# An antibody Fv against an HscB homolog

The target was a co-chaperone protein HscB homolog from Gammaproteobacteria.

Target sequence: MNYFELFGLPEQFALDTQTLSDTYRQLQMQFHPDKFASRPERERLQAVQRAAQINDAFTTLKQPLARAEYLLSLHGTDIRAEQQTLKDPLFLMQQMEWREQLEAIPGADDVFGAILAFDRELAQVSAELFGELERQLDTGQWDAAADAVRKLKFMTKLHAELERLEDAQQEL

Starting Fv, numbered sequentially along each chain: VH: EVQLVQSGAEVKKPGASVKVSCKASGYTNKLLPVYWVRQAPGQGLEWIGEINPKNGETNFNEKFKSRATLTVDTSTSTAYLELSSLRSEDTAVYYCARRRLSFYWGQGTLVTVSS VL: DIQMTQSPSSLSASVGDRVTITCKASQNINMLLAWFQQKPGKAPKGLIYSAMYLQSGVPSRFSGSGSGTDFTLTISSLQPEDFATYYCQQTDSTPYTFGQGTKVEIK

All structures and binding outcomes here were predicted by computation, and none was measured.

## Heavy-chain L101K with light-chain Q55K and D92A

The first variant changed L to K at heavy-chain position 101, Q to K at light-chain position 55 and D to A at light-chain position 92. Its predicted effect was strongly unfavorable, and it could not be placed reliably on the target.

In the starting design, which remained the baseline, L101 of CDR-H3 lay against target I115, D119, L162 and E166. D92 of CDR-L3 formed a salt bridge and a backbone hydrogen bond with target R120, while Q55 had no consistent partner. Adding charge beside hydrophobic residues and removing a salt bridge could both have been costly.

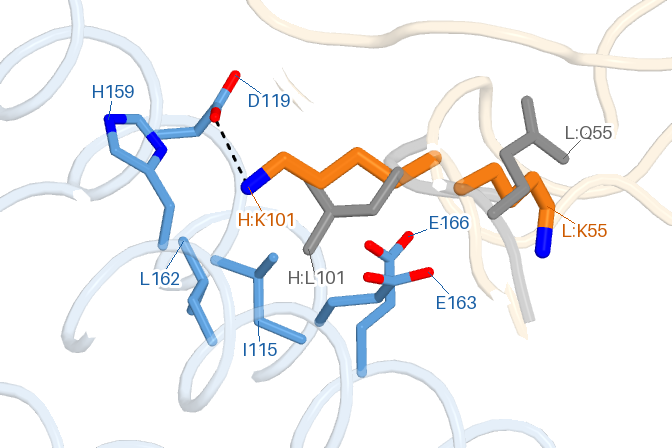
Heavy-chain L101K and light-chain Q55K with target I115, L162 and E166, showing old side chains in gray, new ones in orange and target residues in blue. Here and below, any dashes link polar atoms that lie close in one sampled model; the text counts only contacts that most of the models share.

## Heavy-chain L101N

Changing L to N at heavy-chain position 101 shifted predicted binding sharply for the worse, again leaving no dependable pose. Asparagine is similar to leucine in size but polar, so it probably made a poor partner for target I115 and L162. Leucine stayed.

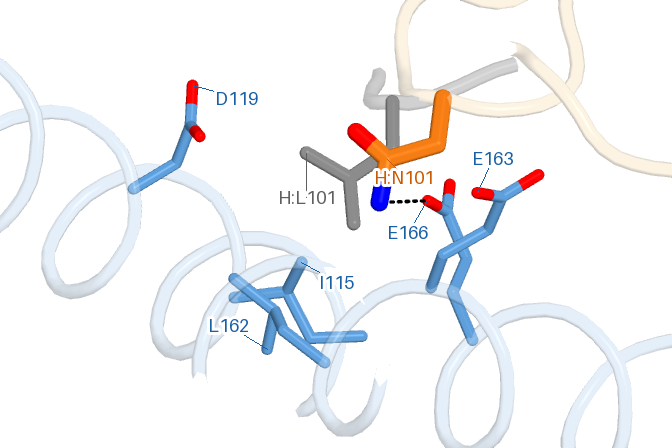
Heavy-chain L101N with target I115, D119, L162 and E166.

## Light-chain N30Y

With N to Y at light-chain position 30, the Fv was predicted to bind better, and this variant became the baseline. Both side chains rested on target Q124 and A127 from CDR-L1, but the ring may have covered that helical surface more fully. Elsewhere, heavy-chain R99 no longer sat near the like charge of target R120.

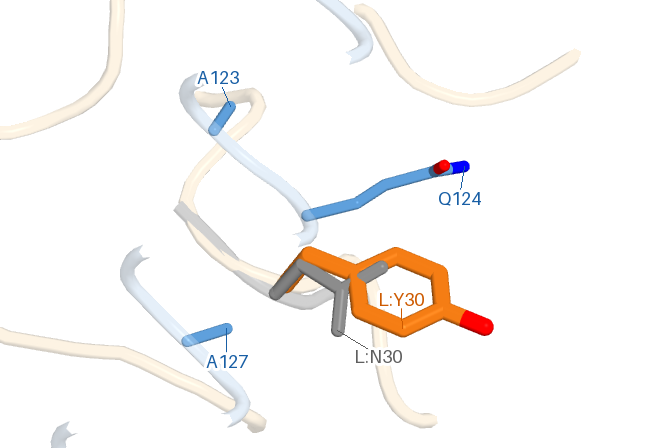
Light-chain N30Y with target A123, Q124 and A127.

## Heavy-chain L101W

The substitution of L to W at heavy-chain position 101 was a large predicted loss and was discarded. Leucine had fitted among target I115, D119, L162, E163 and E166, with a backbone hydrogen bond to E166. Tryptophan gave no trustworthy pose, suggesting that it was too bulky for the site.

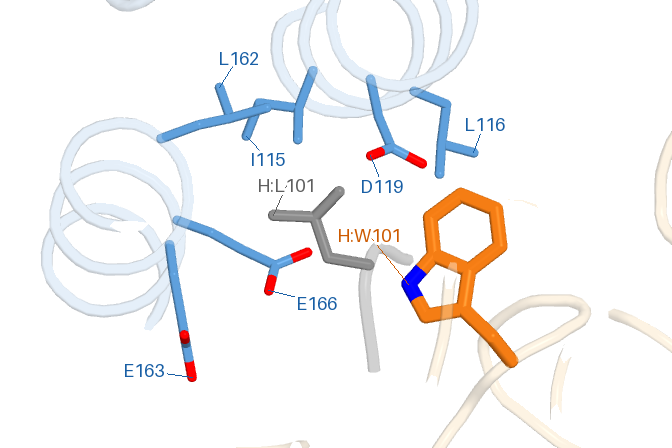
Heavy-chain L101W, overlaid on the earlier design's pose, with target I115, L162 and E166.

## Heavy-chain K54E with light-chain T91Y and S93D

Applied together, K to E at heavy-chain position 54, T to Y at light-chain position 91 and S to D at light-chain position 93 were predicted to be roughly neutral, and were not kept.

K54 of CDR-H2 had touched target D109 and D110, whereas glutamate brought a like charge close to D110. In CDR-L3, Y91 made a backbone hydrogen bond with target R120, which threonine had only grazed, and position 93 stayed unengaged. Heavy-chain L31 also reached target F112. Gains and losses may have cancelled.

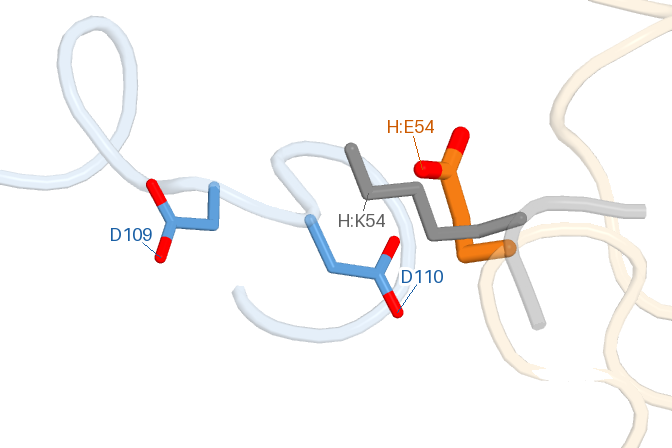
Heavy-chain K54E with target D109 and D110.

## Light-chain Y49I

Changing Y to I at light-chain position 49 reduced predicted binding, so tyrosine stayed. This framework residue had hydrogen-bonded to target E163. The shorter isoleucine lost that contact and only brushed D119 and H159, so it probably lacked the necessary reach. Heavy-chain K54 also lost touch with target D110.

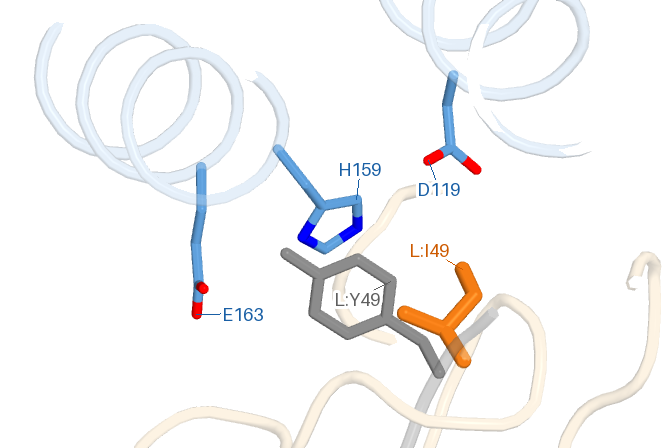
Light-chain Y49I with target D119, H159 and E163.

## Heavy-chain R100S

The predicted effect of R to S at heavy-chain position 100 was favorable, and it entered the baseline. Both residues lay against target F112 and E166, but a hydrogen bond replaced the salt bridge to E166. The small serine may have let CDR-H3 settle more comfortably. Light-chain Y49 also gained packing against target E163, and light-chain R18 moved away from the like charge of target K62.

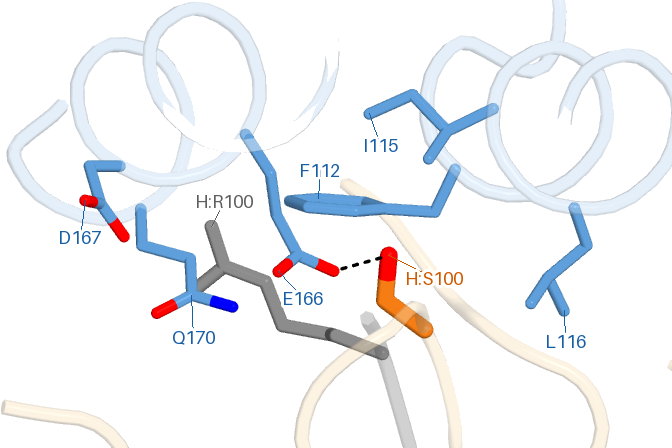
Heavy-chain R100S with target F112, L116, E166 and Q170.

## Heavy-chain P33L with light-chain L54K and D92Y

The combination of P to L at heavy-chain position 33, L to K at light-chain position 54 and D to Y at light-chain position 92 shifted predicted binding favorably, and all three were carried forward.

In CDR-H1, L33 made a hydrophobic contact with target L116 that proline had lacked. Y92 gave up the salt bridge to target R120 but kept the backbone hydrogen bond, and position 54 had no stable contact before or after. Heavy-chain K30 gained a hydrogen bond to the backbone of target L172, and heavy-chain R98 gained one to Q170, although light-chain R18 again approached target K62. No single substitution could be credited.

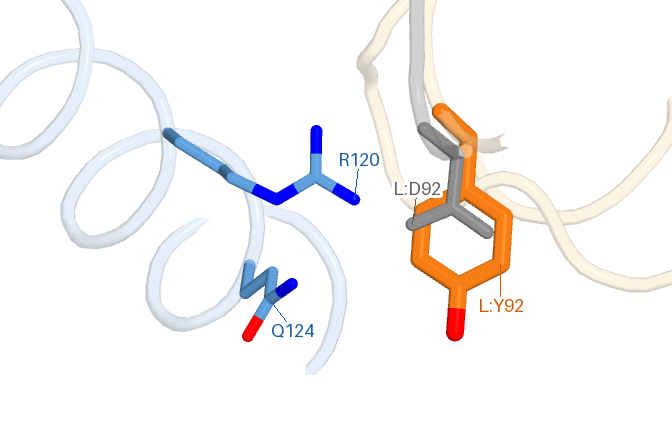
Light-chain D92Y with target R120 and Q124.

## Light-chain Y49K

With Y to K at light-chain position 49, the Fv was predicted to bind about as before, and the baseline stood. Tyrosine had packed against target H159 and E163 and hydrogen-bonded to the latter. Lysine formed a salt bridge with E163 instead, apparently a fair exchange, even though heavy-chain K30 lost its bond to target L172.

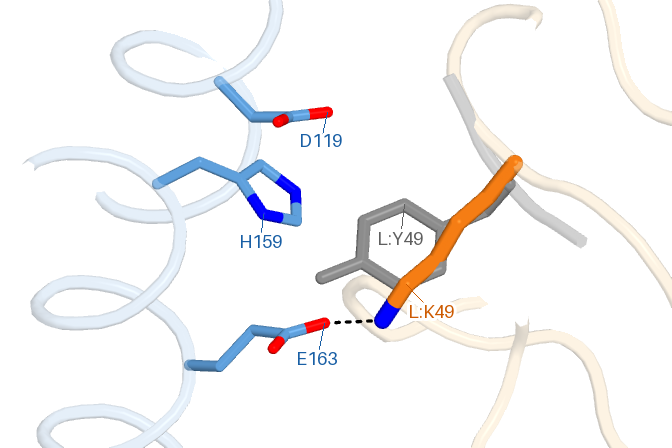
Light-chain Y49K with target D119, H159 and E163.

## Heavy-chain L101V

The substitution of L to V at heavy-chain position 101 was a large loss for predicted binding and was dropped. Valine kept the backbone bond to target E166 and most of the packing, but no longer touched E163. Heavy-chain K30 and L33 lost their target contacts, while heavy-chain S102 and light-chain Y53 and S56 gained others. The shorter, β-branched side chain may have filled the site less well and shifted the Fv.

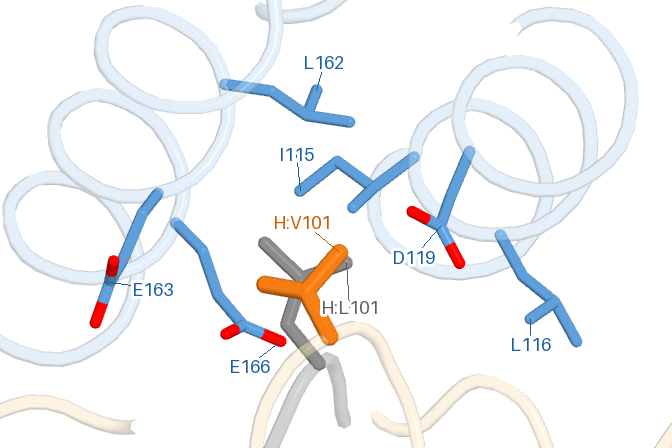
Heavy-chain L101V with target I115, L162, E163 and E166.

## Light-chain Y49F

Changing Y to F at light-chain position 49 was predicted to be about neutral and was not adopted. The ring still lay against target H159 and E163, so the lost hydrogen bond seemed dispensable. Tyrosine, phenylalanine and lysine all reached E163, which isoleucine had not.

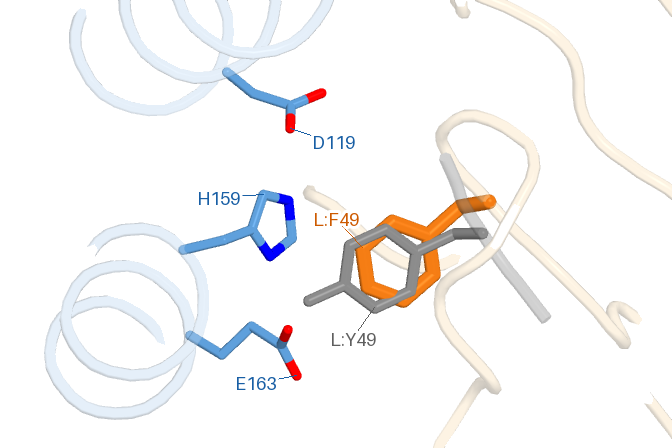
Light-chain Y49F with target D119, H159 and E163.

## Heavy-chain Y27K

Changing Y to K at heavy-chain position 27 did essentially nothing to predicted binding, and the baseline was retained. This CDR-H1 tyrosine only skimmed target E171, and lysine found no lasting partner, so little seemed to be at stake. Light-chain R18 traded packing against target Y24 for a hydrogen bond to S21.

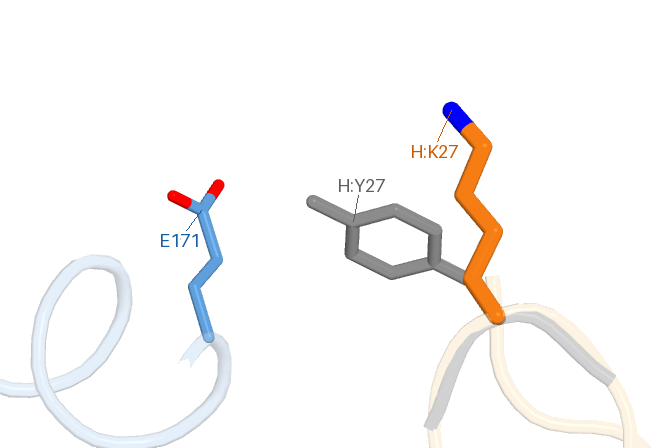
Heavy-chain Y27K with target E171.

## Heavy-chain R98N and S100W with light-chain Y30S

This variant combined R to N at heavy-chain position 98, S to W at heavy-chain position 100 and Y to S at light-chain position 30. Its predicted effect was unfavorable, and it was set aside.

N98 lost the hydrogen bond to target Q170, and W100 replaced serine's bond to E166 with packing against F112, E166 and Q170. Light-chain S30 bonded to the backbone of target A123 but gave up Q124 and A127. Heavy-chain K30 and L33 also disengaged. Any of the substitutions could have contributed.

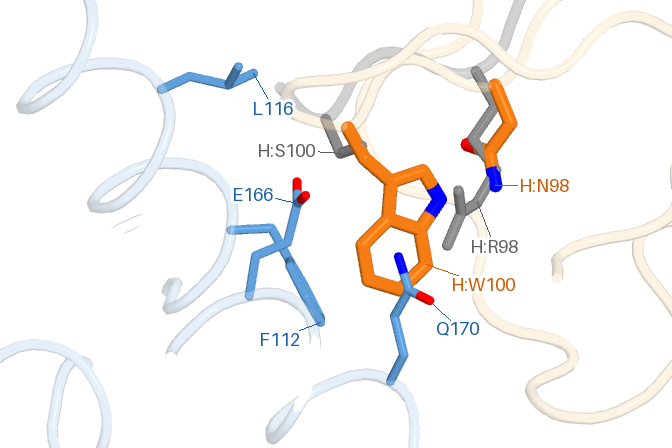
Heavy-chain S100W and R98N with target F112, E166 and Q170.

## Heavy-chain S100R

Changing S to R at heavy-chain position 100 shifted predicted binding unfavorably, so serine stayed. Arginine restored the salt bridge to target E166 and packed against F112 and Q170. However, heavy-chain K30 lost its bonds to the backbone of Q169 and L172, and heavy-chain L33 left L116. Tryptophan had been accompanied by the same losses, suggesting that bulk here displaced CDR-H1.

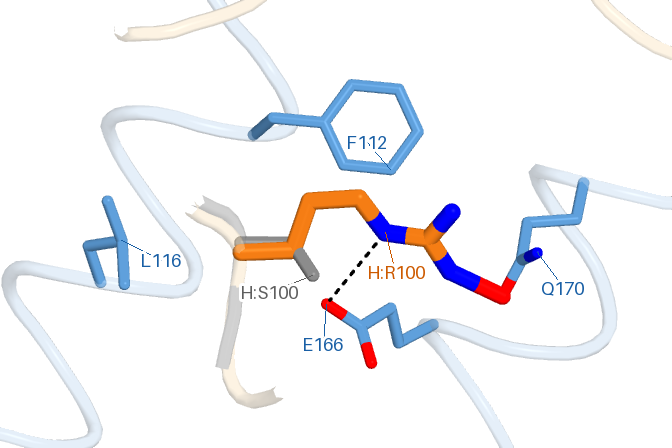
Heavy-chain S100R with target F112, L116, E166 and Q170.

## Heavy-chain K30N and L101Y with light-chain Y92L

With K to N at heavy-chain position 30, L to Y at heavy-chain position 101 and Y to L at light-chain position 92, the Fv was predicted to bind far worse, and the baseline stood. No reliable pose remained to show what became of the K30 bonds to target Q169 and L172, the L101 packing or the Y92 backbone bond to R120. Earlier results made position 101 the likeliest cause, though it was not isolated.

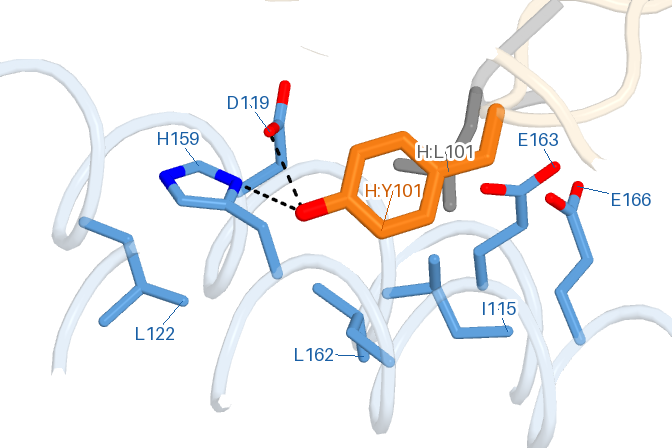
Heavy-chain L101Y with target I115, L162, E163 and E166.

## The resulting Fv

The best design carried heavy-chain P33L and R100S with light-chain N30Y, L54K and D92Y. Its interface was modelled with confidence, and its predicted binding was far better than that of the starting Fv.

Final sequence: VH: EVQLVQSGAEVKKPGASVKVSCKASGYTNKLLLVYWVRQAPGQGLEWIGEINPKNGETNFNEKFKSRATLTVDTSTSTAYLELSSLRSEDTAVYYCARRSLSFYWGQGTLVTVSS VL: DIQMTQSPSSLSASVGDRVTITCKASQNIYMLLAWFQQKPGKAPKGLIYSAMYKQSGVPSRFSGSGSGTDFTLTISSLQPEDFATYYCQQTYSTPYTFGQGTKVEIK

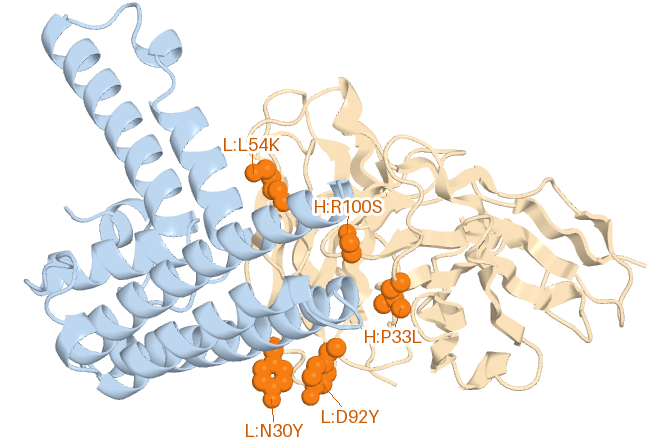
The final complex, with the target in pale blue, the binder in pale orange and side chains that differ from the start as orange spheres.

## What the target wanted from a binder

Above all, the predictions favored leucine at heavy-chain position 101, against target I115, L162 and their acidic neighbors. Polar, shorter and bulkier replacements all fared far worse. Beside it, they favored a small hydrogen-bonding serine at position 100 over arginine, despite the latter's salt bridge. The best model also used heavy-chain L33 against target L116, K30 against the C-terminal backbone and R98 against Q170, although these were never tested singly.

On the light chain, the predictions favored tyrosine at position 30 over target Q124 and A127, and an aromatic ring or lysine at position 49 to reach E163. Position 92 kept its backbone bond to R120 and did not appear to need an acid. The changes to avoid were replacing heavy-chain L101, adding bulk at heavy-chain position 100 and putting a short, branched side chain at light-chain position 49.